Changing a minibinder against an Hpt domain, mutant by mutant

The target was an Hpt domain-containing protein from a Betaproteobacteria bacterium.

Target sequence: MADIIGAMYILLDTARASDFATDNSQMLNLADTFVSSLQNDLQALQNALSESDANALKSLLHTLKGYVTFLCNESLASQLIDIEAKAREMTAEQLQPLVNALLPALVNMHREVTDWREHLSKGS

Starting binder sequence: SPRERKREVAEIIQKMLELMQAVRDAPRSRPPRKRKRRRKELREEAKEAFELVKRFLRRFAREDGDEDVEDMIDFVERMFLRLMELLDEVQ

Modelled complex:
């Protein structure tokens, strides 16, 4: 059941959740934590972009790299690791196009985990 | 070792997930006065556990220089913050 549901997602890798969660209730709590955190961090990221706040952008990229990689596919994980490493040497103007290019993937990841959370809450 | 360390972090995350479940279950199982007392107990338990986990993980990061452990500390912090939000929502 979980393997079939996991095949529906592009960015979310539900198989990675088994490293941490052993049953449906734990997976639901993990998904809920992820959705809540990413929702807040997406808002903060958009605010930091609009304010050209380089320090906020760098801090958020570090935070996102730290937890999004626990559940995302290898492609998104590599992208987050690469951007976070490059961000250490960049100004807000340099960061803006990189973060703007990253945003659609993060929004889609948020959508996928939200959908997964709903599926887990229906009991399977 | 890196494998032993990864296993210990996974156990910590599993313990945090168990605390979240206990928070979600508490309002259904108790009268209002006992729910307030249980909520206070869970908040104190969560704070103490979180501080111990941070010291444990940072000691590992310092001793081994493992940057992945710092990422795991960040995730555990996100779980703690979510746990505090859940405790505030439970009235």

All structures and outcomes here were computed rather than measured, with each change judged by how a model rated the predicted interface.

1. The binder changes p.Gln14Met and p.Leu17Ile were predicted to be deleterious. Neither the starting design nor this mutant, both changed in helix 1, was placed reliably on the target, so no contacts could explain the difference.

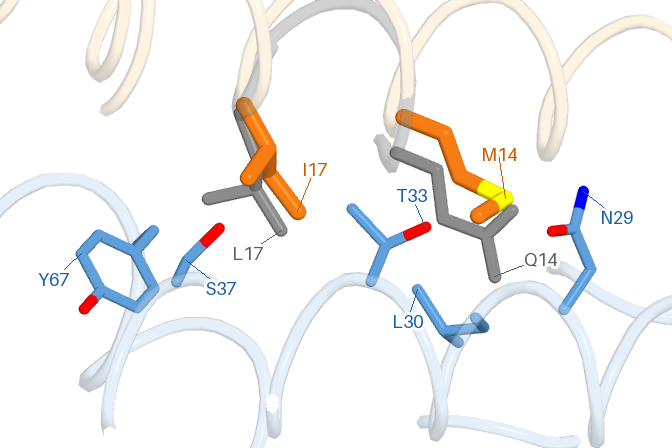
Overlay of p.Gln14Met and p.Leu17Ile with target Asn29, Leu30 and Thr33, showing old side chains in gray, new ones in orange and target residues in blue. Throughout, dashed lines are the polar contacts of just the one model drawn; a bond that most other predictions lack is treated as absent in the text.

2. In helix 3, p.Asp74His with p.Phe75Met was expected to hurt. The binder's placement remained uncertain, leaving no structural explanation.

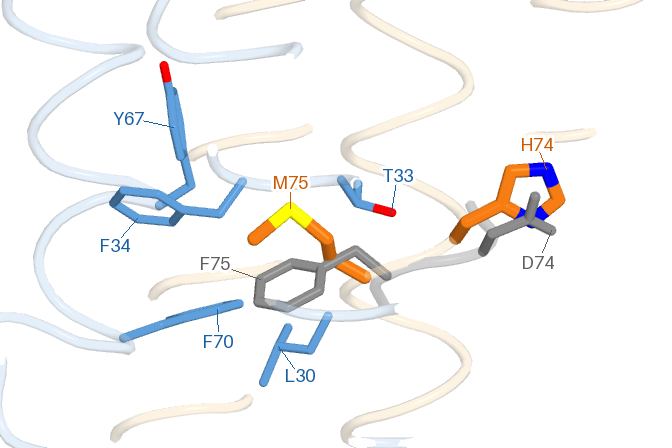
Overlay of p.Asp74His and p.Phe75Met with target Leu30, Phe34, Tyr67 and Phe70.

3. The helix 1 pair p.Gln14Trp and p.Arg24Met was inferior by the score. These hydrophobic replacements gave no dependable pose either, and the starting design was kept.

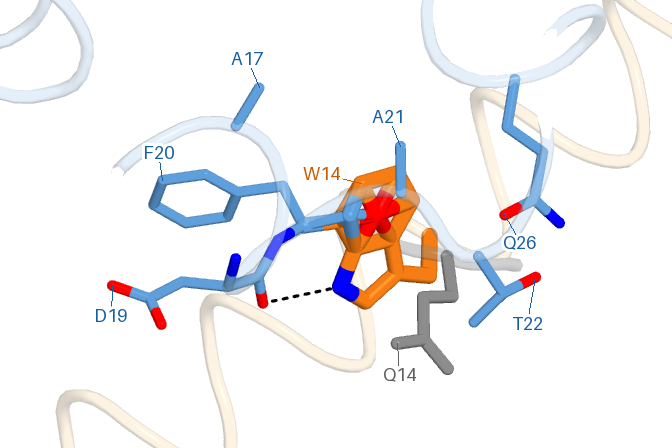
Close-up of p.Gln14Trp with target Asp19, Phe20, Thr22 and Gln26.

4. With p.Glu70Asp and p.Asp74Ile in helix 3, the modelled interface improved greatly. A defined pose emerged, in which Ile74 nestled against target His62, Thr63, Gly66 and Tyr67, while Asp70 made no consistent contact. Isoleucine probably suited this patch better than a charged aspartate, which is costly to bury, although neither change was tested alone. This became the best design so far.

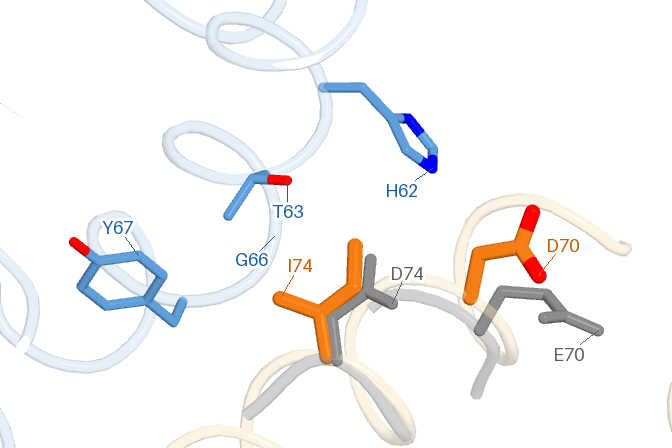
Close-up of p.Glu70Asp and p.Asp74Ile with target His62, Thr63, Gly66 and Tyr67.

5. Combining p.Arg78Tyr and p.Arg82Ile in helix 3 was predicted to be strongly deleterious. Arg78 had formed a salt bridge with target Asp41 and lain against Ser37 and Tyr67, while Arg82 had paired with target Asp32 and rested on Thr33 and Ser36. Neither replacement could offer those aspartates a positive charge, which may explain why the pose became uncertain.

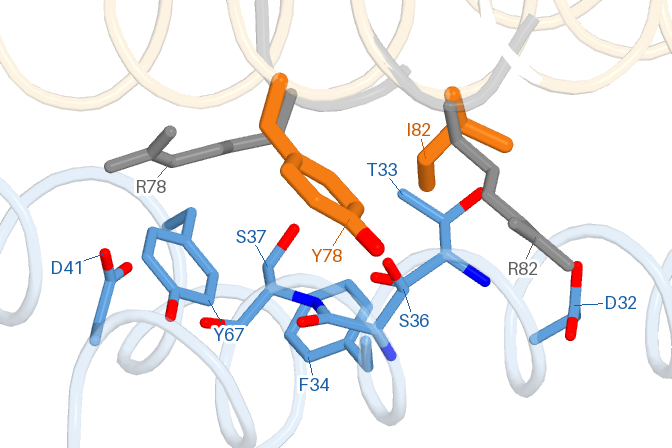
Overlay of p.Arg78Tyr and p.Arg82Ile with target Asp32, Ser36, Asp41 and Tyr67.

6. The mutant carrying p.Glu18Tyr and p.Met72Ser was expected to hurt. In helix 1, Glu18 had grazed target Gln26, and tyrosine found no regular partner. In helix 3, serine brushed target Phe70 much as methionine had. Such marginal contacts did not explain the decline.

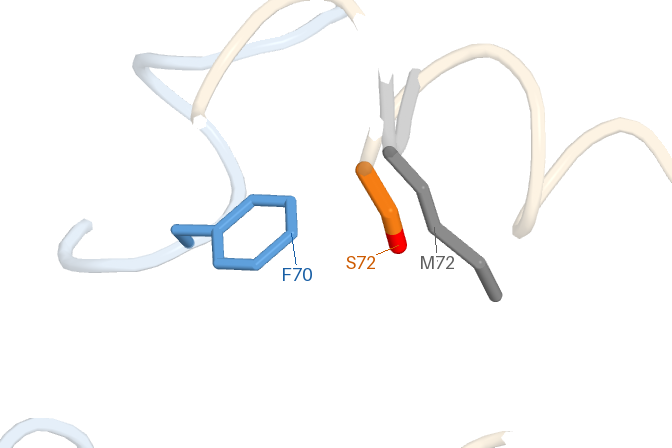
Close-up of p.Met72Ser with target Phe70.

7. After p.Leu17Val and p.Glu67Asp, the modelled interface deteriorated sharply. Leu17 had covered target Ala21, Gln26, Asn29 and Leu30; valine still packed against Gln26 and Leu30 and made a backbone hydrogen bond to Asn29. In helix 3, Asp67 lost the glutamate's salt bridge to target Lys65. Binder Phe75 also slipped off target Phe20 and Phe34, so the shorter side chains may have disturbed the hydrophobic packing.

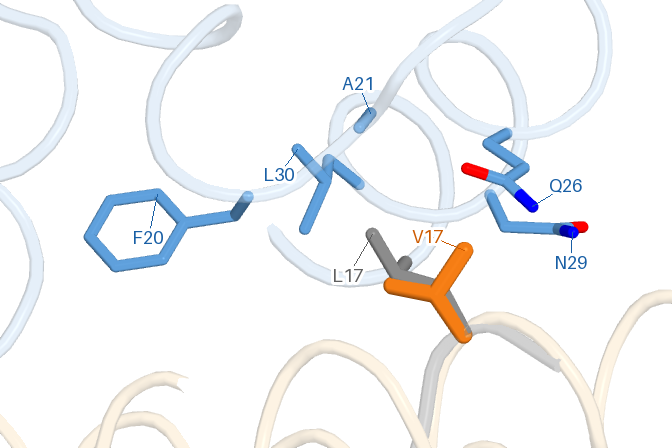
Close-up of p.Leu17Val with target Ala21, Gln26, Asn29 and Leu30.

8. Together, p.Gln14Arg and p.Phe75Ile were predicted to be neutral. Gln14 had only skimmed the target, whereas arginine hydrogen-bonded to the backbone of target Asp19 and Phe20 and leaned on Phe20 and Thr22. Ile75 kept the phenylalanine's contacts with target Phe34, Tyr67 and Phe70 but lost Phe20 and Leu30. A gain may have offset a loss, and neither change was carried forward.

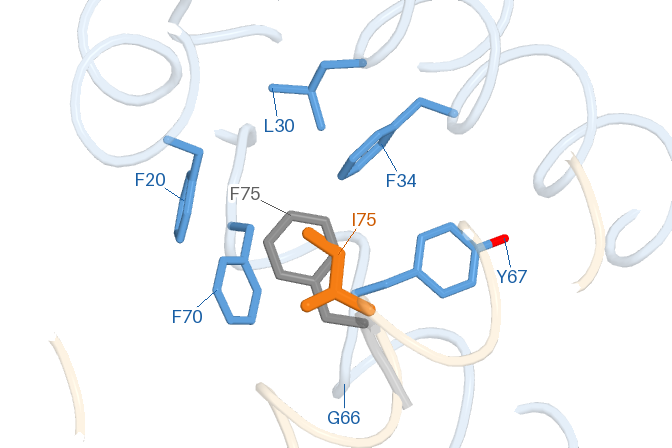
Close-up of p.Phe75Ile with target Phe20, Leu30, Phe34, Tyr67 and Phe70.

9. The pair p.Arg24Ser and p.Arg78His was far inferior by the score. Arg24 had hydrogen-bonded to target Asn29 and formed a salt bridge with Asp32, while Arg78 had reached target Asp41. Serine and histidine are shorter and largely uncharged, a plausible reason why the model could no longer place the binder with confidence.

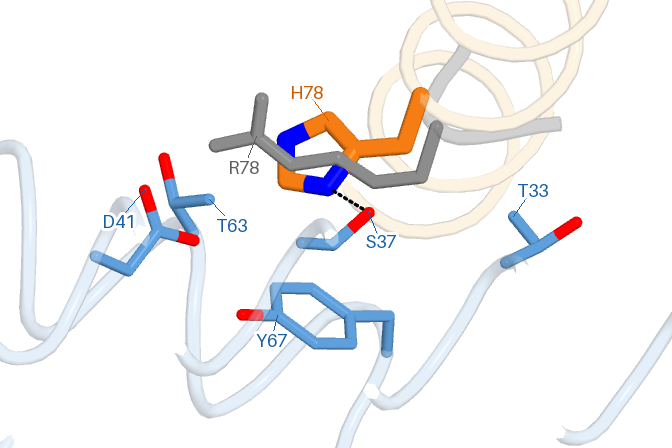
Close-up of p.Arg78His with target Ser37, Asp41 and Tyr67.

10. Introducing p.Ile13Val and p.Phe75Asn was expected to hurt badly. Ile13 in helix 1 and Phe75 had both rested on target Phe20, and the mutant had no reliable pose. A polar asparagine was probably a poor match for the hydrophobic cluster around position 75, though the smaller valine may have contributed.

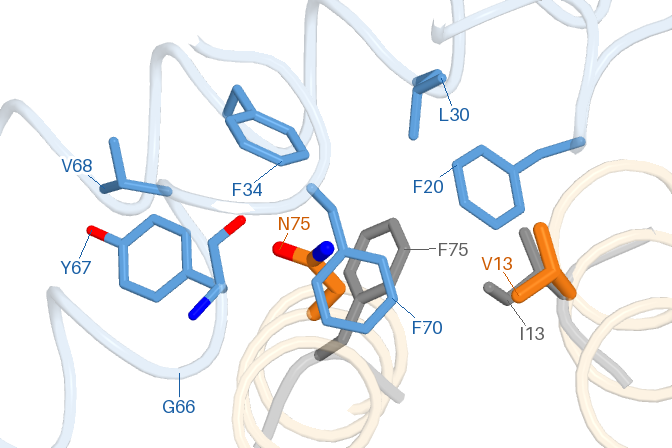
Overlay of p.Ile13Val and p.Phe75Asn with target Phe20, Leu30, Phe34 and Phe70.

11. The modelled interface deteriorated severely with p.Phe75Val and p.Arg82Ser, and the placement became uncertain. Valine was hydrophobic but perhaps too small for a site that had tolerated isoleucine, and serine could not replace the salt bridge to target Asp32. Either could have been responsible.

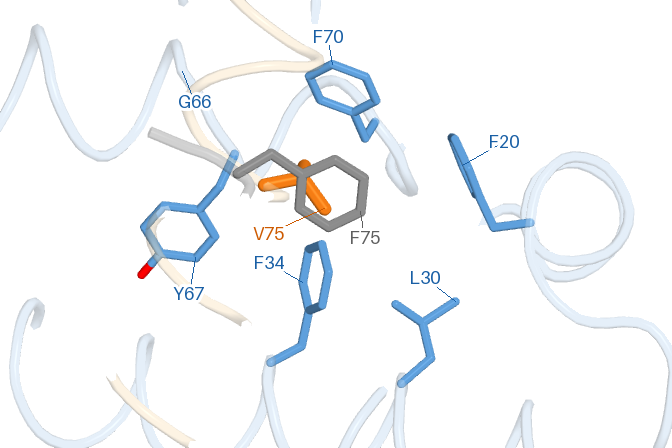
Overlay of p.Phe75Val with target Phe20, Leu30, Phe34 and Tyr67.

12. The changes p.Arg78Asn and p.Arg82Glu were predicted to be highly deleterious. No trustworthy pose remained. Both arginines had paired with target aspartates, and glutamate at 82 would be expected to repel Asp32.

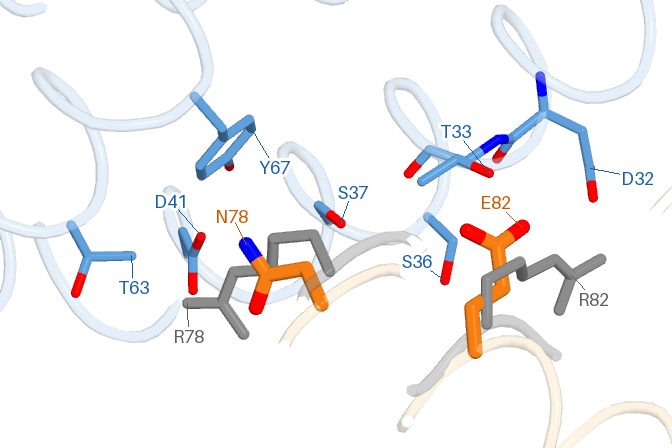
Overlay of p.Arg78Asn and p.Arg82Glu with target Asp32, Ser36 and Asp41.

13. A mutant with p.Arg82Tyr and p.Glu85His was much inferior by the score. In helix 3, Arg82 had paired with target Asp32 and Glu85 had hydrogen-bonded to target Ser36. Two rings probably served this polar surface less well than flexible, charged side chains, and the pose was again unresolved.

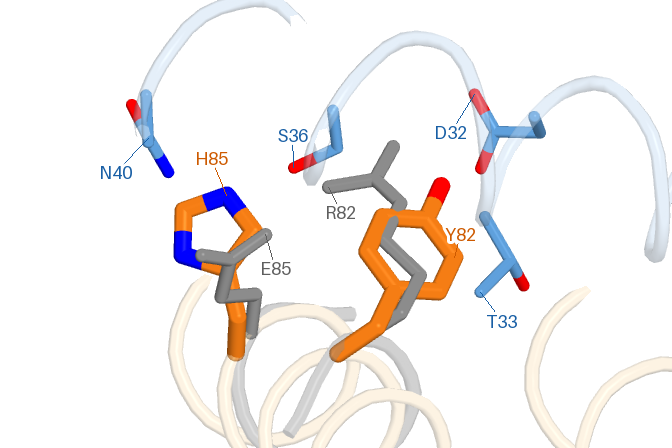
Overlay of p.Arg82Tyr and p.Glu85His with target Asp32, Ser36 and Asn40.

14. Making p.Ile13Leu and p.Arg82Lys was expected to hurt considerably. Leu13 still touched target Phe20, and Lys82 kept the salt bridge to target Asp32 while hydrogen-bonding to Ser36. However, binder Phe75 lost target Phe34, and binder Glu85 lost its bond to Ser36. Side-chain shape seemed to matter even with charge and hydrophobicity preserved, though the contacts did not single out either change.

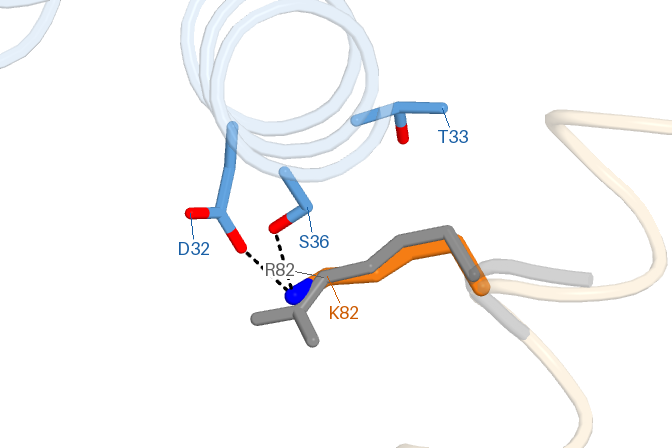
Close-up of p.Arg82Lys with target Asp32, Thr33 and Ser36.

15. The combination of p.Gln21Asn and p.Glu85Gln was predicted to be neutral. In helix 1, Asn21 preserved the hydrogen bonds to target Ser25 and Asn29, and Gln85 preserved the one to target Ser36. Hydrogen bonding apparently mattered more here than length at 21 or charge at 85. The best design so far stayed unchanged.

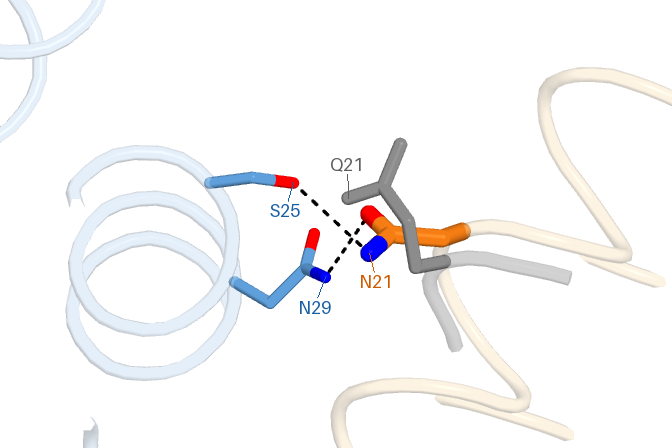
Close-up of p.Gln21Asn with target Ser25 and Asn29.

16. With p.Asp70Asn and p.Ile74Tyr, the modelled interface deteriorated markedly. Position 70 remained without a steady partner, while Tyr74 kept only target His62, giving up Thr63, Gly66 and Tyr67. Binder Phe75 also lost target Phe20 and Phe34. The ring may have been too bulky to sit where isoleucine had.

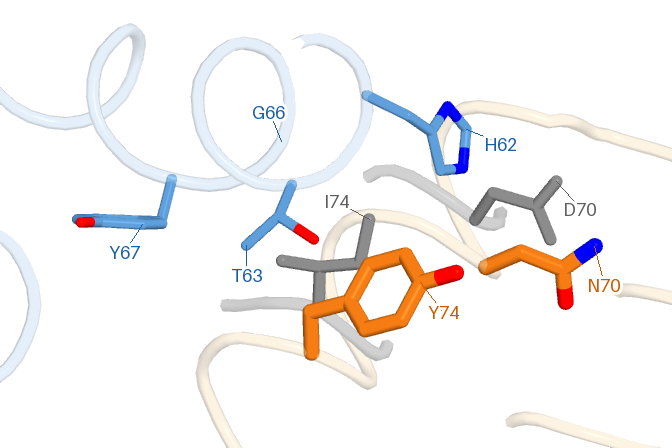
Close-up of p.Asp70Asn and p.Ile74Tyr with target His62, Thr63, Gly66 and Tyr67.

17. Pairing p.Arg24Thr with p.Glu67Gln was predicted to be very deleterious. Thr24 merely brushed target Asn29 and lost the salt bridge to Asp32, while Gln67 lost the one to target Lys65. The arginine was the likelier cause, since the Lys65 bridge had also vanished in neutral mutant 8.

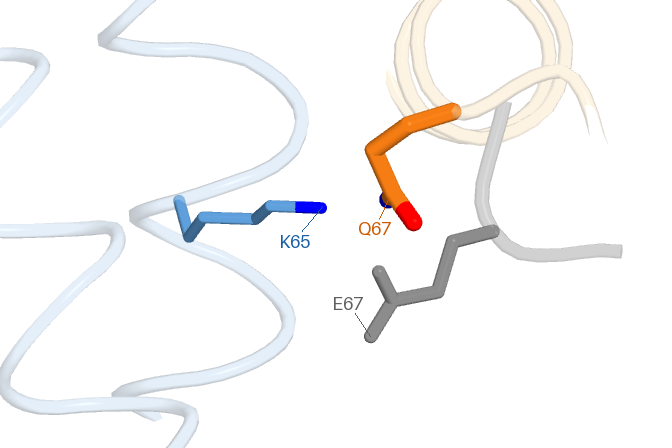
Overlay of p.Glu67Gln with target Lys65.

18. The helix 1 changes p.Gln14Arg and p.Met20Gln were expected to help. Arg14 turned a glancing contact into packing on target Phe20 and a hydrogen bond to the backbone of Asp19. Met20 had lain against target Asn29, whereas glutamine hydrogen-bonded to Thr33. Binder Met79 also settled onto target Leu30 and Thr33, and binder Glu67 moved away from both target Lys65 and the like-charged Glu84. The new hydrogen bonds may both have contributed, and this became the best design so far.

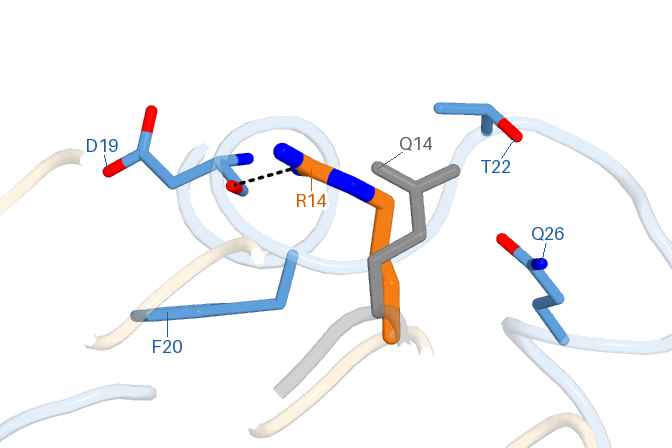
Close-up of p.Gln14Arg with target Asp19, Phe20, Thr22 and Gln26.

19. Adding p.Glu18Asp and p.Phe80Tyr left the modelled interface about the same. Asp18 hydrogen-bonded to target Gln26, which glutamate had only grazed, but binder Arg78 lost its contact with target Ser37. Neither ring at position 80 in helix 3 engaged the target consistently. These changes were not kept.

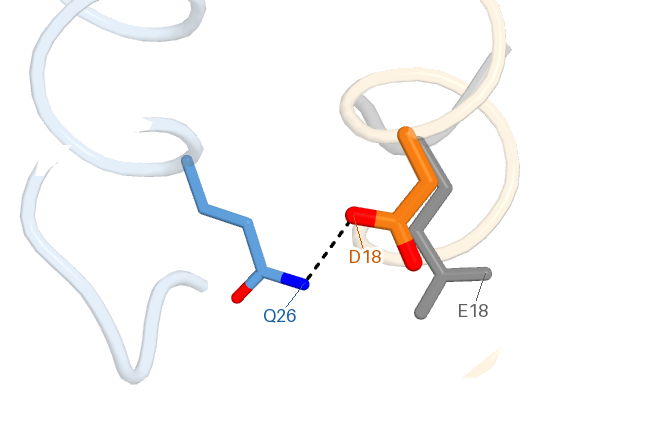
Close-up of p.Glu18Asp with target Gln26.

The best design overall was mutant 18, carrying p.Gln14Arg, p.Met20Gln, p.Glu70Asp and p.Asp74Ile. It was far superior to the start by the score, and its interface was predicted with confidence.

Final binder sequence: SPRERKREVAEIIRKMLELQQAVRDAPRSRPPRKRKRRRKELREEAKEAFELVKRFLRRFAREDGDEDVDDMIIFVERMFLRLMELLDEVQ

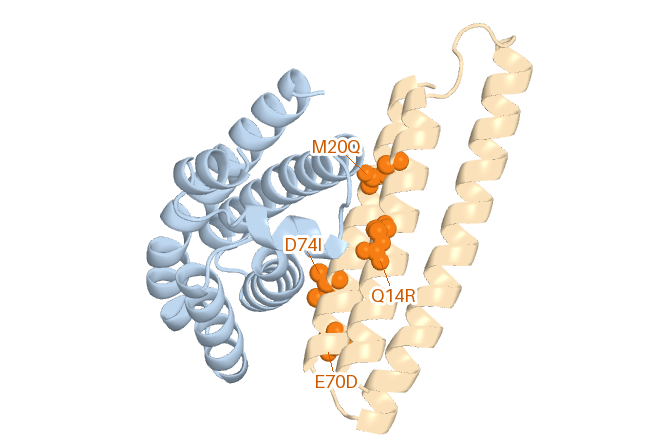
The final complex, with the target in pale blue, the binder in pale orange and side chains differing from the start as orange spheres.

The predictions favored a hydrophobic center presented by binder helices 1 and 3, although paired changes left each residue's share uncertain. Binder Ile74 fitted beside target Gly66 and Tyr67, and a large hydrophobe at 75, with phenylalanine reaching furthest, met target Phe20, Leu30, Phe34 and Phe70. Binder Ile13, Leu17 and Met79 extended that packing.

Around this center, the model favored arginines at binder positions 24 and 82 for target Asp32, at 78 for Asp41, and at 14 for the Asp19 backbone. Hydrogen-bonding side chains suited binder positions 20, 21 and 85, facing target Thr33, Ser25 and Asn29, and Ser36 and Asn40, respectively. Binder Asp71 and Glu67 paired with target Lys65 and Arg88. The predictions argued against replacing the arginines at 24, 78 and 82, putting a charged or aromatic residue at 74, making 75 small or polar, or assuming that conservative swaps at 13, 17 and 82 would be harmless.